Nanobody variants against Eubacterium acylphosphatase

The target was acylphosphatase from Eubacterium.

Target sequence: MKLVRKHIIFKGRVQGVGFRYFCYTEANKMNLTGYVRNLYDGNVEMEVQGDYRDVEMYIFRIKQGDYFIRVDEAEVTDMKVKEESCFQIK

Starting nanobody (each chain numbered sequentially): QLQLVESGGGLVQAGGSMRLSCAASGSIREYLMGWHRQAPGKQRELVAAISERLTGYDDSVKGRFTISRDNTKNTVYLQMNSLKVEDTAVYYCARGNESSWSWAYWGQGTQVTVSS

This is the structural model for those sequences.
């Protein structure tokens, strides 16, 4: 098991369409921690942490979106892991 | 140096089935393994992925494709059922690398052609 933390900027139709809740529920299914929040520029910011395989699977799922959610771009960067027990909508 | 060799591609009629295999020259058990595909004029896309705990599928293939693996043979499979013309692509096997967070090792690809 290798714990990783990613910072992600999501671009597309990602605000006002249930995207943060989608991120939250999918993260909980995969036992991931972190947060998701709207940015003033219309993008969504996330930090997500967990086993690297689960984080990659999570990003694969989130980028697919749904009828109302369209993820056009995900800018992913590595960051330092943190002590954290939950995934929050901020 | 890890090598991945795909096999099982070919020509199949729409509605048919096909099974792809990816033989690895080393261990796959603790790694993320994936099948990607690239259709003419399109970017390569992840179709299915498997780890020790999870499997994941692109929505376009969910319910029709099944990824699996045999850790004793170091082999990953893609069972493709109810094939459609739009599934026509070169299919690539890949293994992730813990150090790089990306698909680090790739096979040569196997052509799948679905005719109507």
């Amino acid at each position: 098991m290798k714990l990783v933390r990613k910072h992600i900027i999501f671009k597309g139709r990602v605000q006002g369409v249930g995207f943060r809740y989608f991120c939250y529920t999918e993260a909980n299914k995969m036992n991931l921690t972190g947060y998701v929040r709207n940015l003033y520029d219309g993008n969504v910011e996330m930090e997500v942490q967990g086993d690297y395989r689960d984080v990659e699977m999570y990003i694969f799922r989130i980028k697919q979106g749904d009828y109302f959610i369209r993820v056009d771009e995900a800018e992913v960067t590595d960051m330092k892991v943190k002590e954290e027990s939950c995934f929050q909508i901020k | 140096q890890l090598q991945l060799v795909e096999s099982g591609g070919g020509l199949v009629q729409a509605g048919g089935s096909m099974r792809l295999s990816c033989a690895a020259s080393g261990s796959i058990r603790e790694y993320l393994m994936g099948w990607h595909r690239q259709a003419p004029g399109k970017q390569r896309e992840l179709v299915a992925a498997i780890s020790e705990r999870l499997t994941g599928y692109d929505d376009s293939v969910k319910g029709r494709f099944t990824i699996s693996r045999d850790n004793t043979k170091n082999t990953v499979y893609l069972q493709m059922n109810s094939l459609k013309v739009e599934d026509t692509a070169v299919y690539y096997c890949a293994r992730g690398n813990e150090s790089s967070w990306s698909w680090a090792y790739w096979g040569q690809g196997t052509q799948v052609t679905v005719s109507s």

Every structure and binding outcome described here came from computation, not from experiment.

Design 1 made L32I in CDR1. In this variant, predicted recognition of the target was far poorer than in the starting nanobody. Binder Leu32 had rested against target Glu56, and with isoleucine no reliable complex emerged. Both side chains are hydrophobic and equal in size, so branching next to the backbone may have been the difficulty.

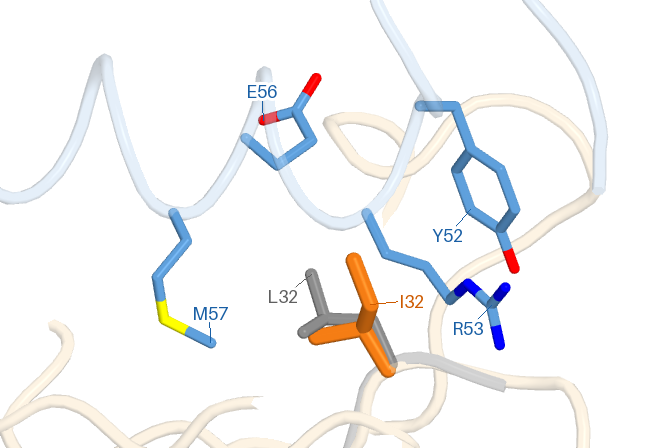
L32I overlaid on the earlier pose near target Tyr52, Arg53, Glu56 and Met57, with the old side chain gray, the new one orange and target residues blue. These views use one predicted model apiece and draw its polar contacts as dashes; a bond that most other predictions lack is treated as absent in the text.

Design 2 combined I50V and E52Q in CDR2. Under these substitutions, the modelled interface became much weaker. Binder Ile50 had only grazed target Met57, while binder Glu52 had formed a salt bridge with target Arg53. The variant could not be placed with confidence. Losing the negative charge was a plausible cause, but neither substitution was tested alone.

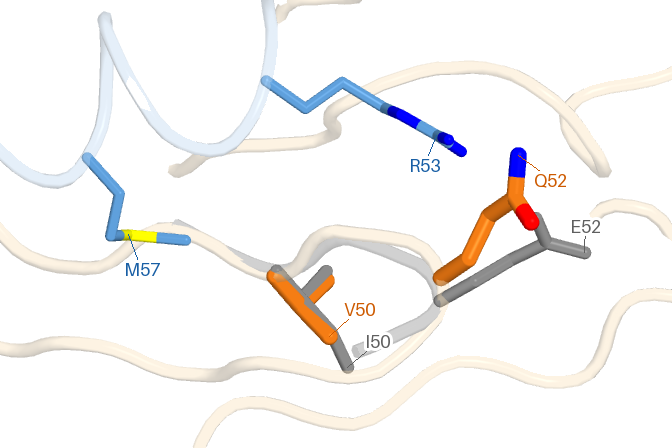
E52Q and I50V overlaid on the earlier pose, with target Arg53 and Met57.

Design 3 made A49Q in CDR2. Our calculations indicated that it strongly disfavored complex formation. The methyl group of binder Ala49 had sat against Met57 on a target helix. The variant's binding position was uncertain, but a longer, polar side chain may have been hard to fit against that nonpolar surface.

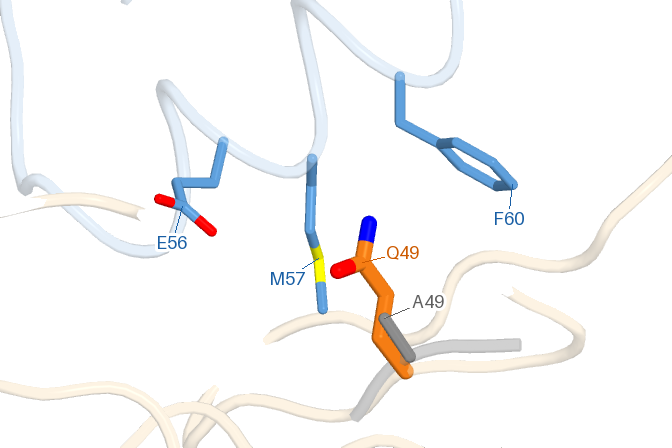
A49Q with target Glu56, Met57 and Phe60.

Design 4 paired S51T with R53K in CDR2, and was predicted to leave the nanobody less able to bind. Binder Thr51 lay against target Arg53, as serine had. Binder Arg53, although close to the like charge of target Arg53, had formed salt bridges with target Asp51 and Asp54, and lysine kept only the link to Asp54. Elsewhere, binder Ala49 gained contact with target Phe60, binder Tyr57 lost a backbone hydrogen bond to target Gln64, and binder Trp101 lost contact with target Lys6. Arginine's broad charged group may have suited the aspartates better, though the threonine could also have contributed.

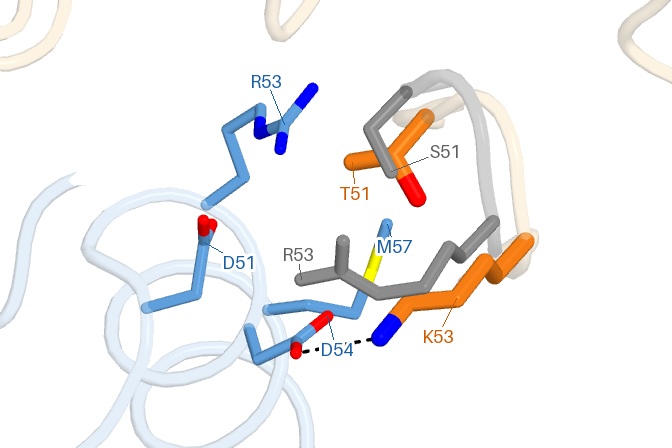
R53K and S51T with target Asp51, Arg53, Asp54 and Met57.

Design 5 made G56E in CDR2. By prediction, it gave a far looser binder than the best design so far, which was still the starting one. Binder Gly56 had lightly brushed target Met57 and Phe60, and the glutamate variant had no dependable docking. A charged side chain probably fitted poorly beside those hydrophobic residues, or the backbone may have needed glycine's flexibility.

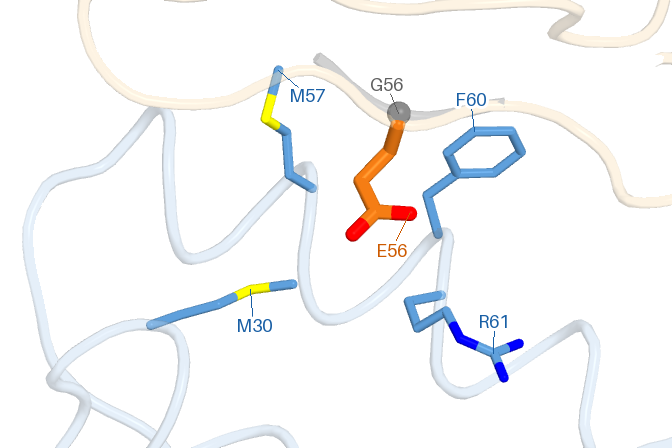
G56E with target Met30, Met57, Phe60 and Arg61.

Design 6 combined E30Q in CDR1 with R53N in CDR2. For this pair, the model expected binding to fall sharply. Binder Glu30 had made a backbone hydrogen bond to target Arg53, and binder Arg53 had paired with target Asp51 and Asp54. No trustworthy arrangement was found. A short, neutral asparagine cannot form those salt bridges, which may have mattered, but its effect could not be separated from that of E30Q.

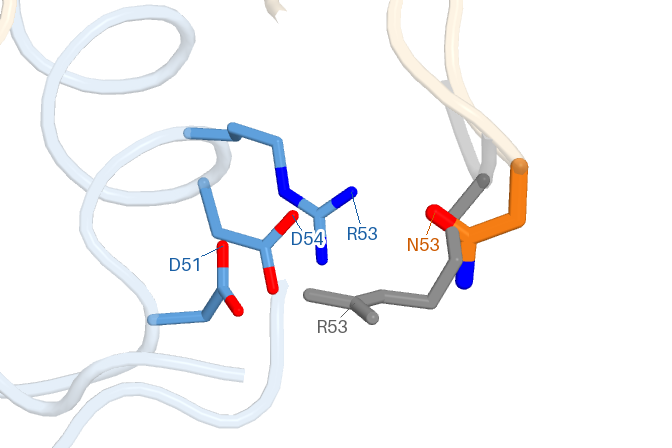
R53N overlaid on the earlier pose, with target Asp51, Arg53 and Asp54.

Design 7 made E98M in CDR3. In this variant, computed recognition of the target was much poorer. Binder Glu98 had lain against target Lys2 and Tyr52, and methionine left the complex unresolved. The glutamate had formed no salt bridge, but its charge may still have suited the surroundings of the lysine.

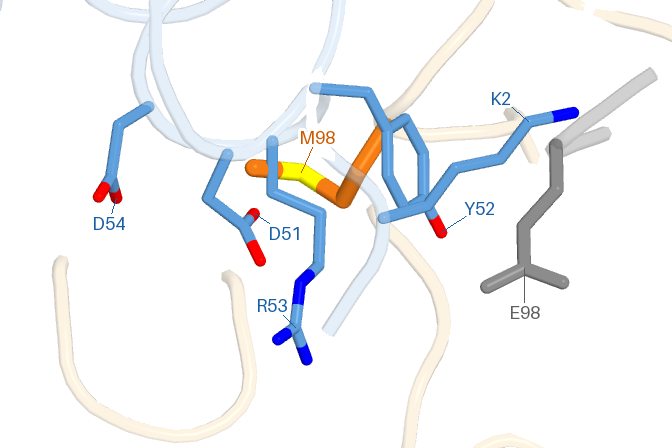
E98M overlaid on the earlier pose, with target Lys2, Asp51, Tyr52, Arg53 and Asp54.

Design 8 made E98L at the same position. Under this substitution, the predicted interface became far weaker. The model could not settle where leucine lay relative to glutamate's former neighbors, target Lys2 and Tyr52. A flexible and a branched hydrophobic residue had now fared alike, suggesting that nonpolar bulk could not replace the acidic group.

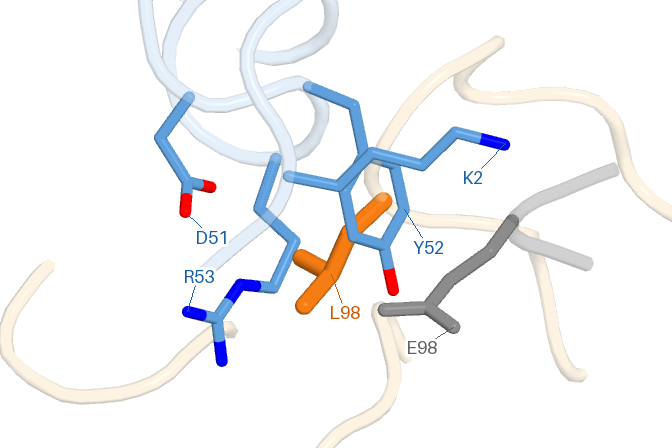
E98L overlaid on the earlier pose, with target Lys2, Asp51, Tyr52 and Arg53.

Design 9 made A49R in CDR2. The calculations indicated that it heavily disfavored complex formation. Binder Ala49 had fitted against target Met57, whereas arginine yielded no convincing bound structure. Together with A49Q, this suggested that the site had little room for a long, polar side chain, whether charged or neutral.

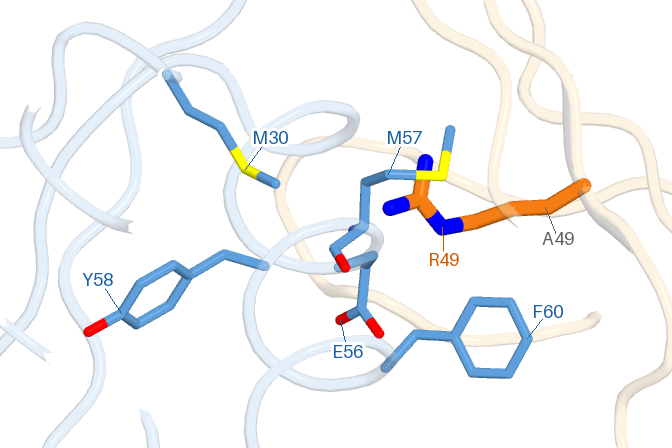
A49R overlaid on the earlier pose, with target Met30, Glu56, Met57, Tyr58 and Phe60.

Design 10 combined E52D in CDR2 with W101F in CDR3. The variant was predicted to be better able to bind, and it became the best design so far, with both substitutions carried forward. Binder Asp52 kept the salt bridge to target Arg53 on a shorter side chain. Binder Trp101 had leaned on target Lys6 and Asp78 in the strands, while the smaller Phe101 only skimmed Asp78. A less mobile salt bridge or a more easily accommodated ring might have helped, but the contacts did not clearly explain the gain.

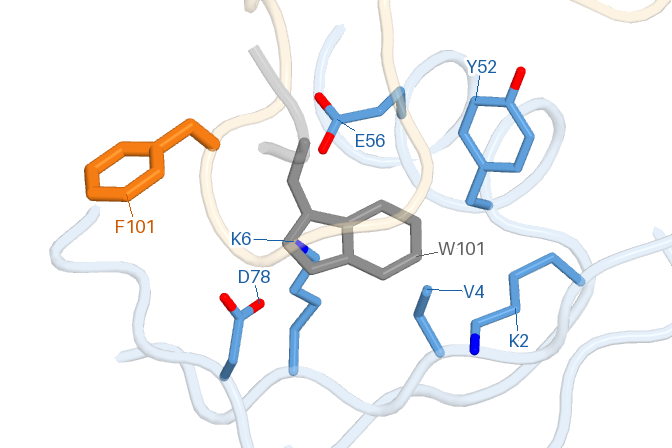
W101F with target Lys2, Val4, Lys6, Tyr52, Glu56 and Asp78.

Design 11 added Y31L in CDR1 and S102H in CDR3. In this variant, predicted recognition was better than in design 10, and both substitutions were kept. Binder residue 31 stayed in marginal contact with target Tyr52 and Arg53, and binder residue 102 had no consistent target contact before or after. Binder Ser100 gained a hydrogen bond to the backbone of target Asp78, while binder Glu30 and Leu32 lost backbone hydrogen bonds to target Tyr52. The benefit may have come indirectly through loop shape, and could not be assigned to either substitution.

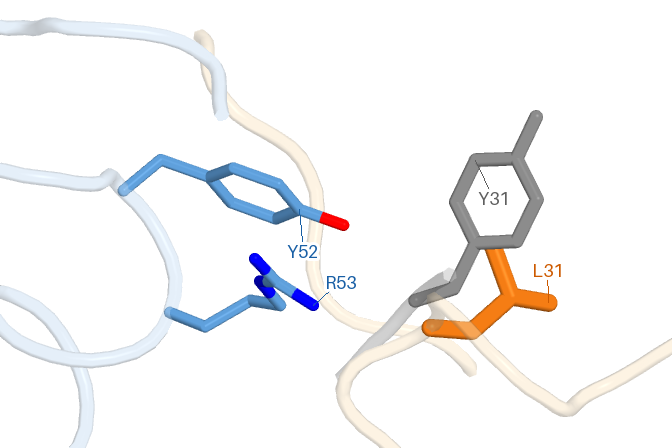
Y31L with target Tyr52 and Arg53.

Design 12 combined L32T in CDR1 with I50Y in CDR2. The pair was computed to give a much looser binder than design 11. Binder Leu32 had nestled against target Arg53 and Glu56, and binder Ile50 had scarcely reached target Met57. The variant's placement was unreliable. Threonine branches next to the backbone, as the isoleucine of design 1 did, but the bulky tyrosine could equally have disturbed CDR2.

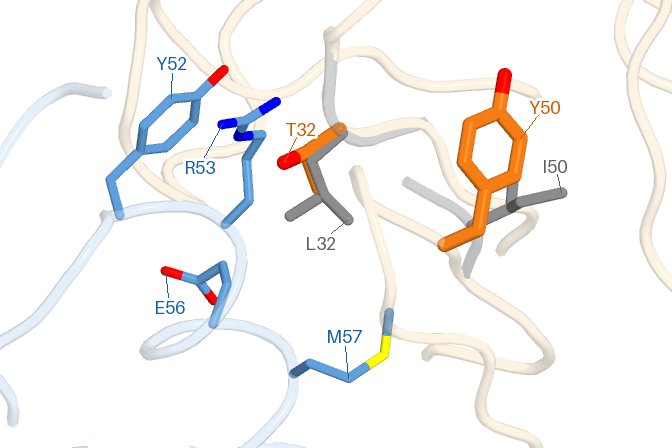
L32T and I50Y overlaid on the earlier pose, with target Tyr52, Arg53, Glu56 and Met57.

Design 13 made L54Y in CDR2. The model expected binding to rise, and this became the best design so far. Binder Leu54 had contacted target Met30 and Met57, and tyrosine kept both while also reaching target Asp54. Binder Ala49 gained contact with target Phe60 and binder Thr55 gained a backbone hydrogen bond to target Arg61, although the bond from binder Ser100 to target Asp78 was lost. Aromatic rings pair well with methionine, and the larger side chain probably covered this helical patch more fully.

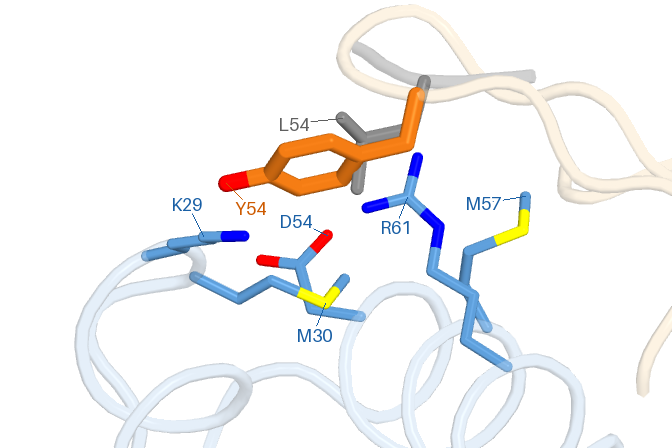
L54Y with target Lys29, Met30, Asp54, Met57 and Arg61.

Design 14 made L32I again, now on design 13. Under this substitution, the modelled interface became far weaker. Binder Leu32 had been seated against target Arg53 and Glu56, and isoleucine once more gave no well-defined complex. The same result on a different background strengthened the inference that leucine's shape mattered, beyond its hydrophobicity.

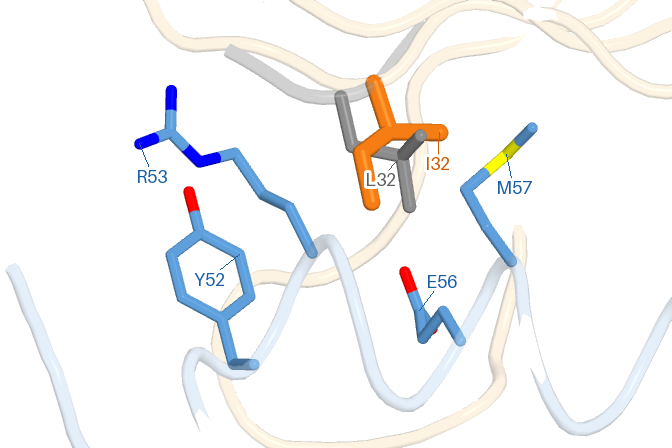
L32I with target Tyr52, Arg53, Glu56 and Met57.

Design 15 made Y57V in CDR2. Our calculations indicated that it was roughly neutral toward complex formation, so design 13 stayed the best design so far. Binder Tyr57 had made only glancing contact with target Phe60 and Gln64, and valine retained a light touch on Phe60. The aromatic ring apparently contributed little here.

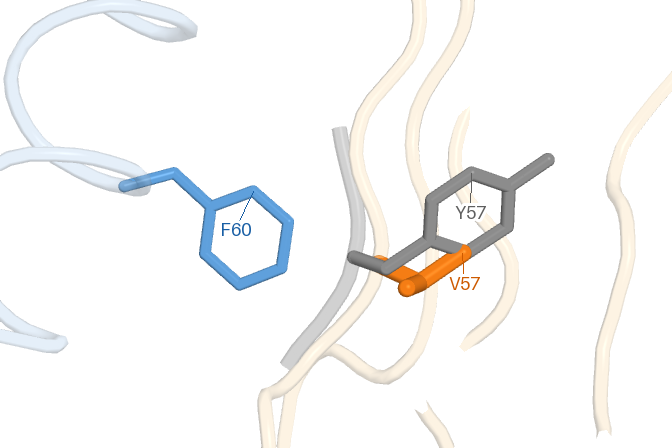
Y57V with target Phe60.

Design 16 combined D52L in CDR2 with R95G in CDR3, and was predicted to leave the nanobody far less able to bind. Binder Asp52 had held the salt bridge to target Arg53, while binder Arg95 had just reached target Tyr52. No bound geometry could be assigned with confidence. As in design 2, removing the acid at binder position 52 accompanied a large decline, but the new glycine could also have loosened CDR3.

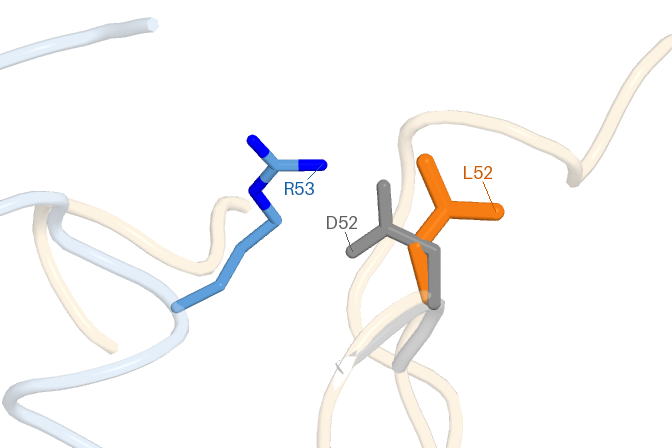
D52L overlaid on the earlier pose, with target Arg53.

Design 17 made F101H in CDR3. By prediction, it gave a tighter binder than design 13, and it was kept. Binder Phe101 had by then come to lie against target Glu56, Ile59 and Val76, a different setting from that in design 10. Histidine preserved those contacts and added a hydrogen bond to Glu56, while binder Thr55 lost its backbone hydrogen bond to target Arg61. A polar ring probably suited a site where an acid adjoined hydrophobic residues.

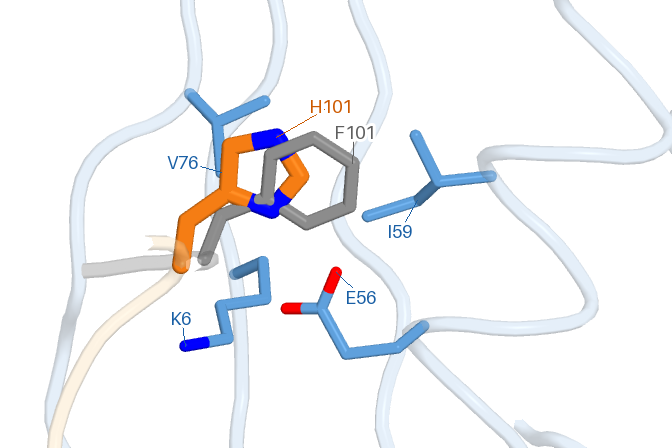
F101H with target Lys6, Glu56, Ile59 and Val76.

Design 17 ranked best overall, with a confidently modelled interface and predicted binding far better than that of the starting nanobody. It carried Y31L, E52D, L54Y, W101H (by way of phenylalanine) and S102H.

Final sequence: QLQLVESGGGLVQAGGSMRLSCAASGSIRELLMGWHRQAPGKQRELVAAISDRYTGYDDSVKGRFTISRDNTKNTVYLQMNSLKVEDTAVYYCARGNESSHHWAYWGQGTQVTVSS

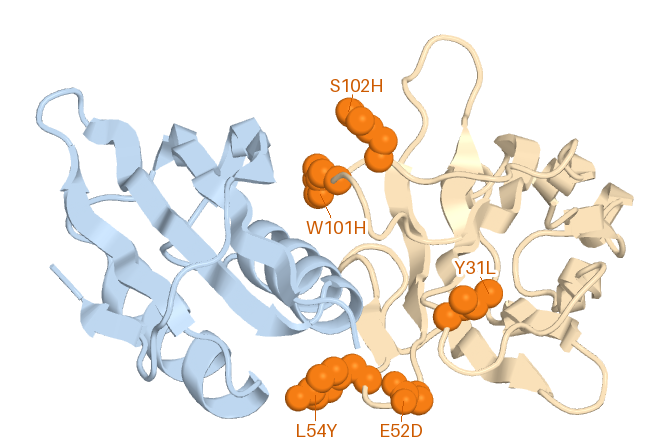
The whole final complex, with the target pale blue, the binder pale orange and the side chains that differ from the start shown as orange spheres.

The predictions favored a binder that covered the target's helical hydrophobic patch and matched the charges beside it. On the patch, they favored tyrosine over leucine at binder position 54, against target Met30, Asp54 and Met57, and a small alanine at binder position 49, against target Met57 and Phe60. Binder Leu46 and Asp58 also met target Phe60, and binder Asp59 met target Gln64, but these were never varied. Among the charges, the best designs paired an acid at binder position 52 with target Arg53, and binder Arg53 with target Asp54, although both positions were only changed alongside others. The predictions also favored binder Leu32 against target Arg53 and Glu56, binder Glu98 beside target Tyr52, and a compact hydrogen-bonding ring, histidine, at binder position 101 facing target Glu56, Ile59 and Val76. Binder position 57 tolerated valine. The binder changes they disfavored were isoleucine at 32, long polar side chains at 49, glutamate in place of Gly56, hydrophobic replacements for Glu98 and, less certainly, loss of the acid at 52 or the arginine at 53.